The target is a DUF6942 family protein from Gammaproteobacteria. Its site combines acidic and hydrophobic helical surfaces with neighbouring loops and the C-terminal tail, and the binder is a 114-residue nanobody. All structures and binding outcomes here are computational estimates, not measurements.

Target sequence: MSHLVGLGDSNFRLAIYIENRPPLDEYQNLMSLRPMQSGEISHIAQSTGNHWRKIFNVYAKLIDQLWPSAYNSWQDYRDHKLLQAGSQLALLFSKPDISVAGRIHVIAGKGYAAKLGYDIEKLSQPVVEGGKDFGVSVDQSLIVIPYLDYRQLSNAKIDLLVELIGQLTPSGQ

Starting nanobody: DVQLQESGGGLVQAGGSLRLSCAASGSDSEPYRAGWWRQAPGKEREFVARIKSDGTTRLADSVKGRFTISIDSAENTLALQMNRLKPEDTAVYYCFARAGGFYWGQGTQVTVSS

Co-folded model of the target and the binder:
Amino acid sequence: MSHLVGLGDSNFRLAIYIENRPPLDEYQNLMSLRPMQSGEISHIAQSTGNHWRKIFNVYAKLIDQLWPSAYNSWQDYRDHKLLQAGSQLALLFSKPDISVAGRIHVIAGKGYAAKLGYDIEKLSQPVVEGGKDFGVSVDQSLIVIPYLDYRQLSNAKIDLLVELIGQLTPSGQ
Amino acid sequence: DVQLQESGGGLVQAGGSLRLSCAASGSDSEPYRAGWWRQAPGKEREFVARIKSDGTTRLADSVKGRFTISIDSAENTLALQMNRLKPEDTAVYYCFARAGGFYWGQGTQVTVSS
């Protein structure tokens, strides 16, 4: 079993894998997967700047489209649920462990994915506008996407990503 | 729960047209996204078209200009109009809907002969 390092719910059904960590000692020294707390996303953004604020915003926007919630907005969801206990989501700094069934793996960044052995050119690419920026492995329940940056993962690409994740989602789930 | 049933598949000559329908039943949740994927023999399932409750659509590049997707939310009927069909369009076509959960139909065969 792989040792997981990151932020989120240990009972996750979807994880995004990202190469960098927030530039704060707590996260740089993190050695396990733990849930985030209310206010923690805001603290990271205030302490490190807009880069990490945008990462969490893109994540929240994706989930808002994928699994709409009872929260009034994606911002409310981001602040009160995203990556907390019970969210069933993770943001991982360690590599994917594809041996656990029922999980969807999303690797953010073509370069990072290649370092992990998931070369986008060896994966299935959707035949649709913007699809060449994505790589899909149905057998591994894994998707390589652009980095979590609004300019690289636009709203239109988030919309496509929702469809690709749906492809991996069994009926009734 | 939502149950989906495709219809309208069959055999057609290249250049012809078919109209697929997908009827939804069960569940009190209204779909907010619905669409079609297809799977040719020996190939992975591929995206075809999707429509959202606000009427916006997305189509695969291979079908743009030939296929049109529509939905009548009052009747819970999803349609895929397929024109100028090519042998490459031969596949099992699956409808899907997202309404609280993600649901798939059982598929309908479309065969385009040359």
């Amino acid at each position: 079993m792989s040792h997981l390092v990151g932020l989120g719910d240990s009972n996750f059904r979807l994880a995004i894998y990202i190469e960098n960590r927030p530039p704060l000692d707590e996260y740089q020294n993190l050695m396990s997967l733990r849930p985030m707390q209310s206010g923690e996303i805001s603290h990271i953004a205030q302490s490190t700047g807009n880069h990490w604020r945008k990462i969490f915003n893109v994540y929240a926007k994706l989930i808002d489209q994928l699994w709409p919630s009872a929260y009034n907005s994606w911002q409310d969801y981001r602040d009160h649920k995203l990556l907390q206990a019970g969210s069933q989501l993770a943001l991982l700094f360690s590599k994917p462990d594809i041996s656990v069934a029922g999980r969807i793996h999303v690797i953010a960044g073509k370069g990072y994915a290649a370092k992990l052995g998931y070369d986008i050119e060896k994966l299935s690419q959707p035949v649709v506008e913007g699809g060449k920026d994505f790589g899909v492995s149905v057998d591994q329940s894994l998707i390589v996407i652009p980095y979590l940056d609004y300019r690289q993962l636009s709203n239109a690409k988030i919309d496509l990503l929702v469809e690709l994740i749906g492809q991996l989602t069994p009926s009734g789930q | 729960d939502v149950q989906l049933q495709e219809s309208g598949g069959g055999l057609v000559q290249a250049g012809g047209s078919l109209r697929l329908s997908c009827a939804a039943s069960g569940s009190d949740s209204e779909p907010y996204r619905a669409g079609w994927w297809r799977q040719a023999p020996g190939k992975e399932r591929e995206f075809v078209a999707r429509i959202k409750s606000d009427g916006t659509t997305r189509l695969a590049d291979s079908v743009k200009g030939r296929f049109t997707i529509s939905i009548d939310s009052a009747e819970n009927t999803l349609a895929l109009q397929m024109n100028r069909l090519k042998p490459e369009d031969t596949a099992v076509y699956y409808c899907f809907a997202r309404a609280g959960g993600f649901y798939w139909g059982q598929g309908t065969q479309v065969t385009v002969s040359s």

Numbering is sequential along each chain, not by an antibody scheme. At the start, binder Arg33 in CDR1 and Arg50, Lys52 and Arg58 in CDR2 gather around target Asp159 and Glu163. In CDR3, Arg98 reaches target Leu66 and Trp67, while binder Phe102 and Tyr103 lie along the tail. Each mutant is made from, and compared with, the best design so far.

## Mutant 1

R50Y/R58E/R98Q is evaluated for its effect on binding, and the prediction is strongly unfavorable. Binder Arg50 and Arg58 normally form salt bridges to target Asp159, and binder Arg98 hydrogen-bonds to the backbone of target Leu66. The mutant cannot be placed reliably. Glutamate beside an acidic patch may be repelled, but no change is tested alone.

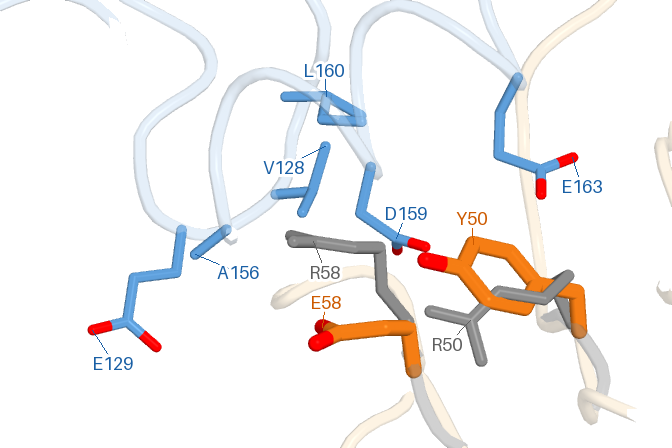
R58E/R50Y laid onto the earlier pose, with old side chains gray, new ones orange, and target residues, including Asp159, Leu160 and Glu163, blue. In every panel, a dashed line is a polar contact in that particular model; the text counts only contacts that most of the models share.

## Mutant 2

The model suggests that Y103D leaves affinity far lower than before. Binder Tyr103 rests against target Gly172, and with aspartate there no clear binding arrangement emerges. A short, charged side chain is probably a poor substitute for a ring covering the flat backbone of a glycine.

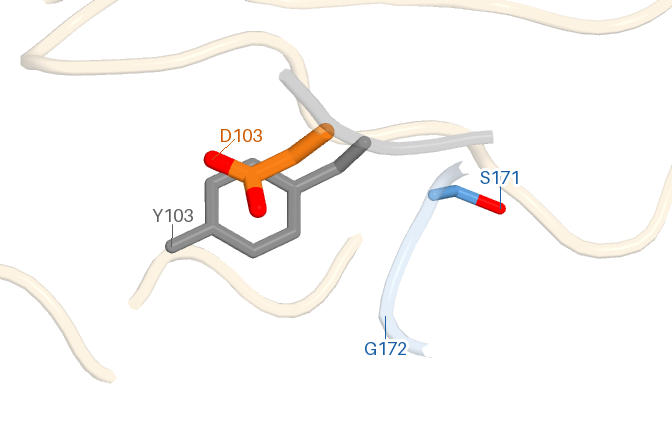
Y103D beside target Ser171 and Gly172.

## Mutant 3

Y32H/R98L/G100E — predicted call: much better. Binder His32 keeps tyrosine's contact with target Pro68 and adds a hydrogen bond to the backbone of Gln65. Binder Leu98 trades arginine's backbone hydrogen bond for hydrophobic contact with target Leu66, while binder Glu100 only grazes target Trp67.

Elsewhere, binder Phe102 gains contact with target Ile165, and binder Asp61 loses hydrogen bonds to target Val127 and Glu129. A better fit around target Leu66 may outweigh that loss. All three changes carry forward.

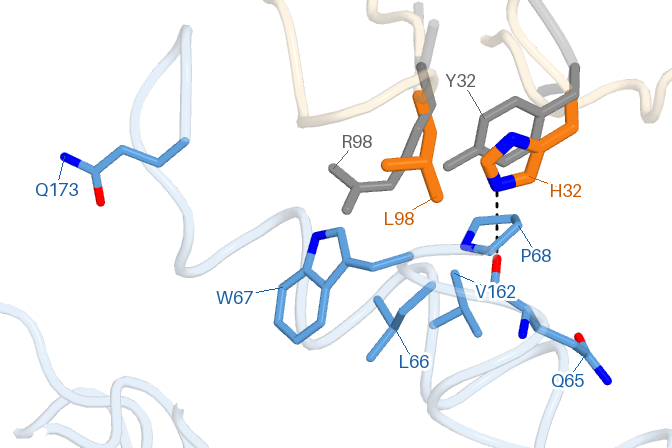
R98L/Y32H near target Gln65, Leu66, Trp67 and Pro68.

## Mutant 4

Applied to this binder, R50Y/F96Y/L98S is predicted to be highly detrimental to binding. Binder Tyr50 hydrogen-bonds to target Asp159 but cannot reproduce arginine's salt bridges, and binder Arg58 loses its own bridge too. Ser98 exchanges packing against target Leu66 for a backbone hydrogen bond, while binder position 96 stays marginal. Lost charge pairing and lost packing may both contribute.

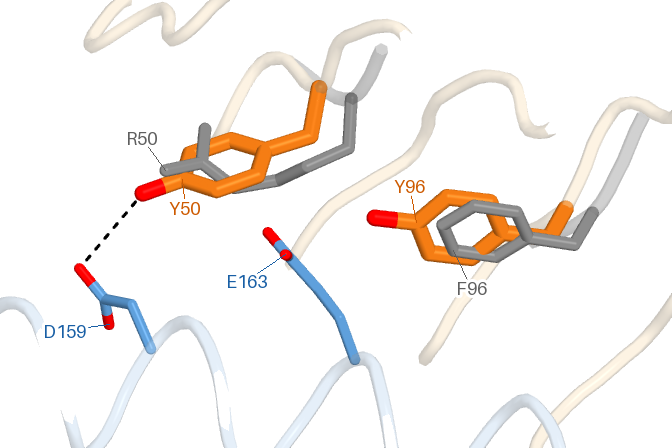
R50Y/F96Y facing target Asp159 and Glu163.

## Mutant 5

Once L98R is introduced, the nanobody is expected to become a much weaker binder. Restoring arginine removes the leucine that sits against target Leu66, and no dependable complex results. This isolates position 98: alongside binder His32 and Glu100, leucine is preferred, perhaps because a compact nonpolar group suits this patch.

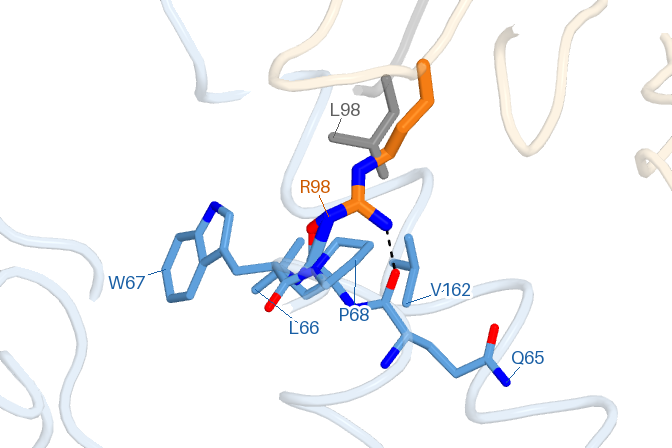
L98R near target Gln65, Leu66, Trp67 and Pro68.

## Mutant 6

With R50H/K52R/F102Q in place, the modelled binder falls far short of the best design so far. Its placement is uncertain, so only the old contacts offer clues. Mostly neutral histidine replaces an arginine that bridges target Asp159 and Glu163, and polar glutamine replaces a ring lying against target Leu66, Ile165, Gly166 and Thr169. Keeping a positive charge at binder position 52 is not enough.

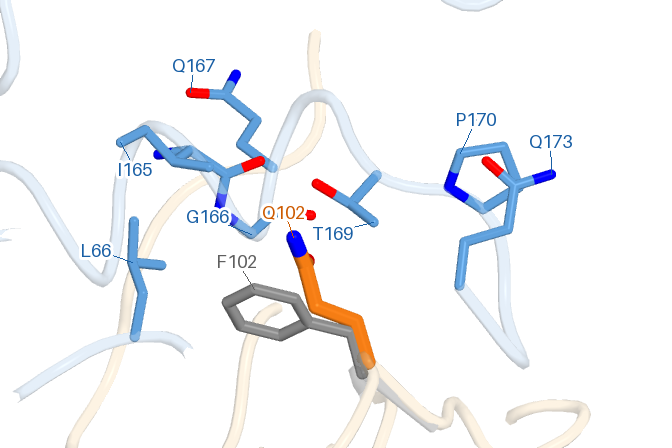
F102Q laid onto the earlier pose, among target Leu66, Ile165, Gly166 and Thr169.

## Mutant 7

For K52H/F96N/Y103S, the computed verdict on binding is strongly unfavorable. The changes remove the lysine paired with target Asp159 and the rings near target Glu163 and Gly172. The new contacts cannot be established, and the loss of charge cannot be separated from the loss of aromatic surface.

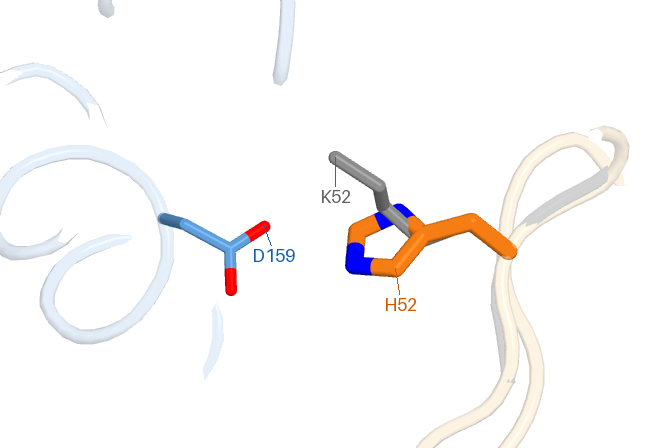
K52H laid onto the earlier pose, beside target Asp159.

## Mutant 8

The model puts affinity far lower after R33G/F96W/F102Y. Binder Arg33 bridges target Asp159 and Glu163, hydrogen-bonds to Gln65 and leans on Val162, work that glycine has no side chain to do. That is a plausible cause, though without a trustworthy structure the two enlarged rings remain suspects too.

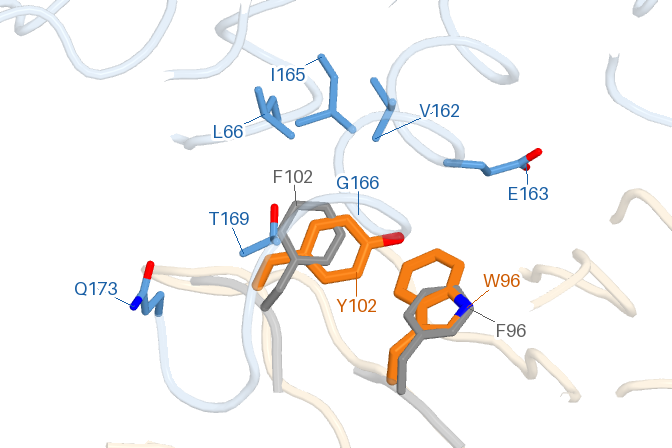
F102Y/F96W near target Leu66, Glu163, Gly166 and Thr169.

## Mutant 9

R50N/A99S/Y103I — predicted call: about the same. Binder Asn50 replaces the salt bridges to target Asp159 and Glu163 with hydrogen bonds, and binder Trp37 adds one to the latter acid. Binder Ser99, like alanine, makes no lasting contact, and Ile103 lets go of target Gly172. A neutral donor can apparently serve at binder position 50 in this combination. The changes are not carried forward.

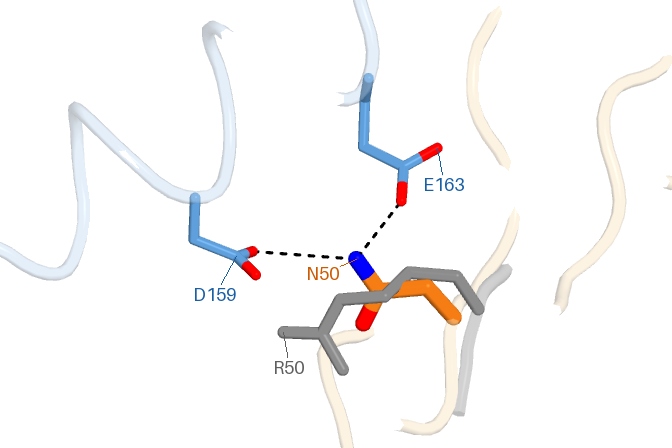
R50N facing target Asp159 and Glu163.

## Mutant 10

In this binder, R33Q/F96Y/A99V is predicted to harm binding severely. Binder Gln33 merely brushes target Val162 and Glu163, giving up arginine's salt bridges, and binder Arg58 switches its bridge from target Asp159 to Glu163. The new Tyr96 and Val99 make only glancing contacts. The lost network at binder position 33 is the likeliest explanation, though it is not isolated.

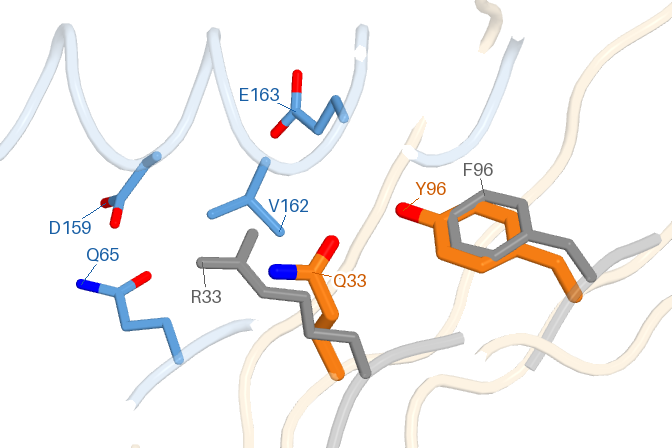
R33Q/F96Y near target Gln65, Asp159, Val162 and Glu163.

## Mutant 11

Once R50P is introduced, predicted binding becomes far weaker. Proline still touches target Glu163, but the salt bridges from binder position 50 vanish, as does the one from binder Arg58 to target Asp159. Unlike asparagine, proline cannot donate hydrogen bonds to the acids, which may explain the difference. It could also strain the binder's backbone.

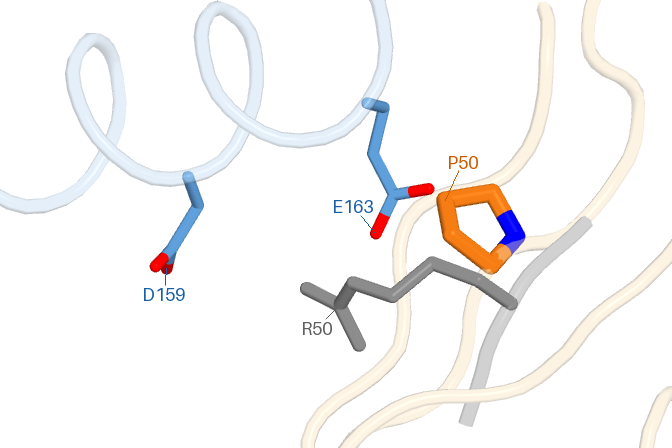
R50P beside target Asp159 and Glu163.

## Mutant 12

With R50K/L98F/F102M in place, the binder is predicted to trail the best design so far by a wide margin. The changes keep a positive charge for target Asp159 and Glu163 and nonpolar groups for Leu66, yet yield no convincing complex. Side-chain shape may therefore matter as well as chemical class, though which position suffers is unclear.

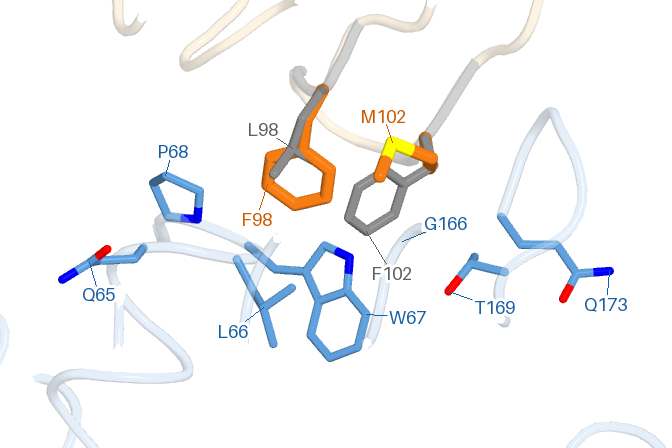
F102M/L98F laid onto the earlier pose, near target Leu66, Pro68, Gly166 and Thr169.

## Mutant 13

Y103I is evaluated on its own, and the prediction for binding is unfavorable. Isoleucine loses tyrosine's contact with target Gly172, and binder Phe102 loses its backbone hydrogen bonds to target Gly172 and Gln173. The ring may help hold the tail against CDR3. The accompanying changes in mutant 9 apparently offset this cost.

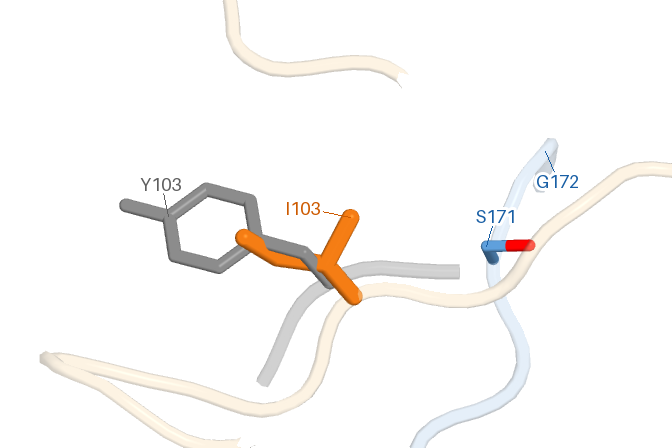
Y103I beside target Ser171 and Gly172.

## Mutant 14

The model suggests that D28I/T56S/F102W leaves affinity higher than before. Binder Trp102 reaches target Val162 in place of Leu66 and Ile165, while keeping contact with Gly166 and Thr169 and the backbone bonds to the tail. Binder positions 28 and 56 stay off the interface, so the larger ring is a plausible but unproven cause.

The gain comes even though binder Arg50 loses its bridge to target Glu163, and binder Arg58 its contact with target Leu160. All three changes carry forward.

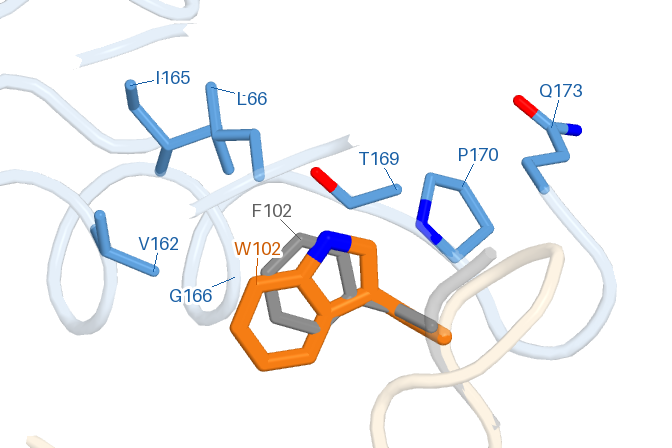
F102W among target Leu66, Val162, Ile165, Gly166 and Thr169.

## Mutant 15

H32I/W102L/Y103H — predicted call: much worse. Isoleucine's side chain cannot hydrogen-bond to the backbone of target Gln65 and Leu66, as binder His32 now does, and both rings along the tail give way to smaller groups. Any of these could loosen the fit, but the mutant's contacts are unresolved.

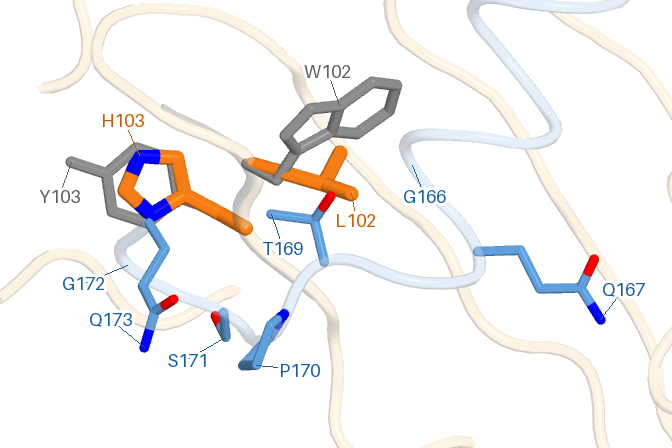
W102L/Y103H laid onto the earlier pose, along target Gly166, Thr169, Gly172 and Gln173.

## Mutant 16

Applied here, R33F/F96L/L98R is predicted to be very damaging to binding. Phenylalanine removes a charge paired with target Asp159 and Glu163, while arginine adds one where leucine meets target Leu66. Both look mismatched, whereas binder Phe96 has little contact to lose. No reliable structure is available to support this reading.

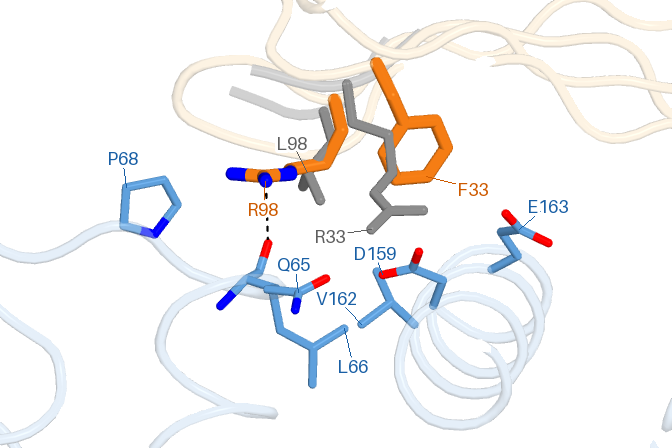
R33F/L98R near target Leu66, Pro68, Asp159 and Glu163.

## Mutant 17

Once R50N/K52E/G101L is introduced, the nanobody is expected to bind far more weakly. Two salt-bridge partners of target Asp159 disappear, one replaced by a like charge, and the model finds no settled arrangement. Since binder Asn50 is tolerated in mutant 9, suspicion falls more on repulsion from Glu52, or on Leu101 replacing a flexible glycine near target Gln173.

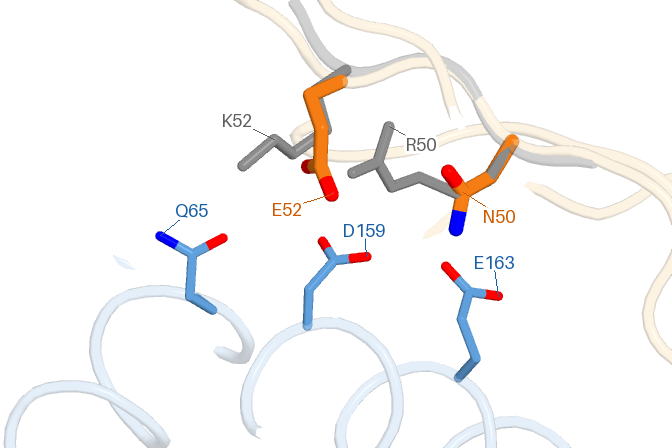
R50N/K52E laid onto the earlier pose, near target Gln65, Asp159 and Glu163.

## Mutant 18

With A99Y in place, the binder is predicted to outbind the best design so far. Neither alanine nor tyrosine makes lasting contact with the target, so the effect seems indirect, perhaps through the shape of CDR3. Binder Arg50 regains its bridge to target Glu163, binder Arg33 settles against that same acid, and binder Arg58 returns to target Leu160.

In exchange, binder His32 loses its hydrogen bond to target Gln65, and binder Leu98 and Trp104 leave target Leu66 and Gly166, respectively. The change is kept.

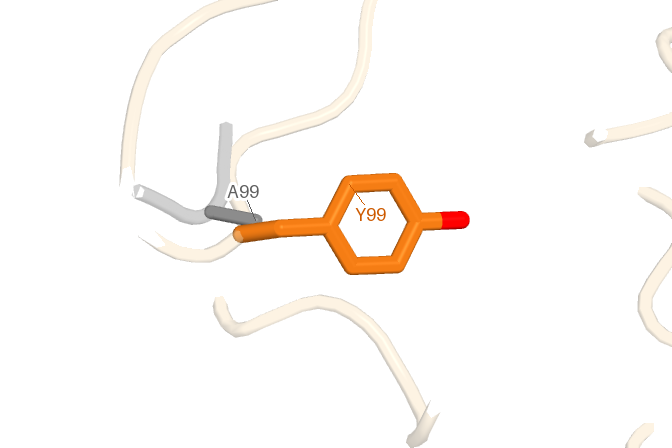
A99Y, with no target residue close enough to be drawn.

## What this target wants

The best design overall is mutant 18, which carries D28I/Y32H/T56S/R98L/A99Y/G100E/F102W. It is predicted to bind far better than the starting nanobody, and its interface is modelled with confidence.

Final nanobody: DVQLQESGGGLVQAGGSLRLSCAASGSISEPHRAGWWRQAPGKEREFVARIKSDGSTRLADSVKGRFTISIDSAENTLALQMNRLKPEDTAVYYCFALYEGWYWGQGTQVTVSS

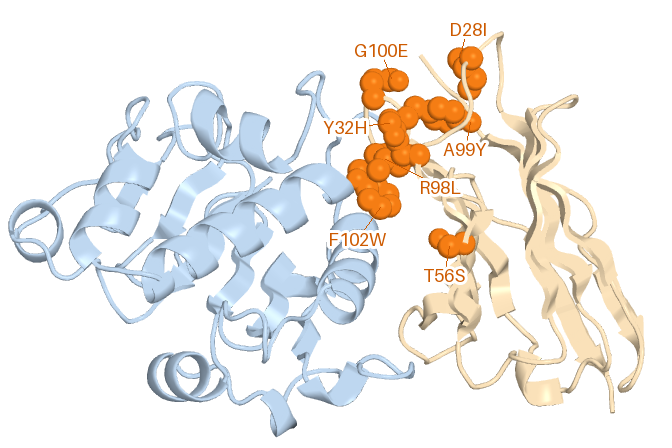
The whole final complex, with the target pale blue, the binder pale orange, and side chains that differ from the start as orange spheres.

The predictions favor a positive, hydrogen-bonding cluster against target Asp159 and Glu163, supplied by binder Arg33, Arg50, Lys52 and Arg58. Asparagine can stand in at position 50 in one combination, but every other mutant that alters this cluster fares far worse.

Near target Leu66 and Pro68, they favor leucine at binder position 98, accompanied by His32. Along the helix end and tail, they favor aromatic residues: binder Trp102 against target Leu66, Val162, Gly166 and Thr169, with its backbone bonded to the tail, and binder Tyr103 over target Gly172. Binder Tyr99 helps without steady contact. The binder's framework residues Trp37, Glu44, Phe47, Lys64 and Trp104 also meet the target, though their importance is untested.

The predictions argue against proline at binder position 50, a return to arginine at 98, and aspartate or isoleucine alone at 103. With less certainty, because those changes come in groups, they also discourage removing Arg33, placing acids at 52 or 58, and giving up the ring at 102.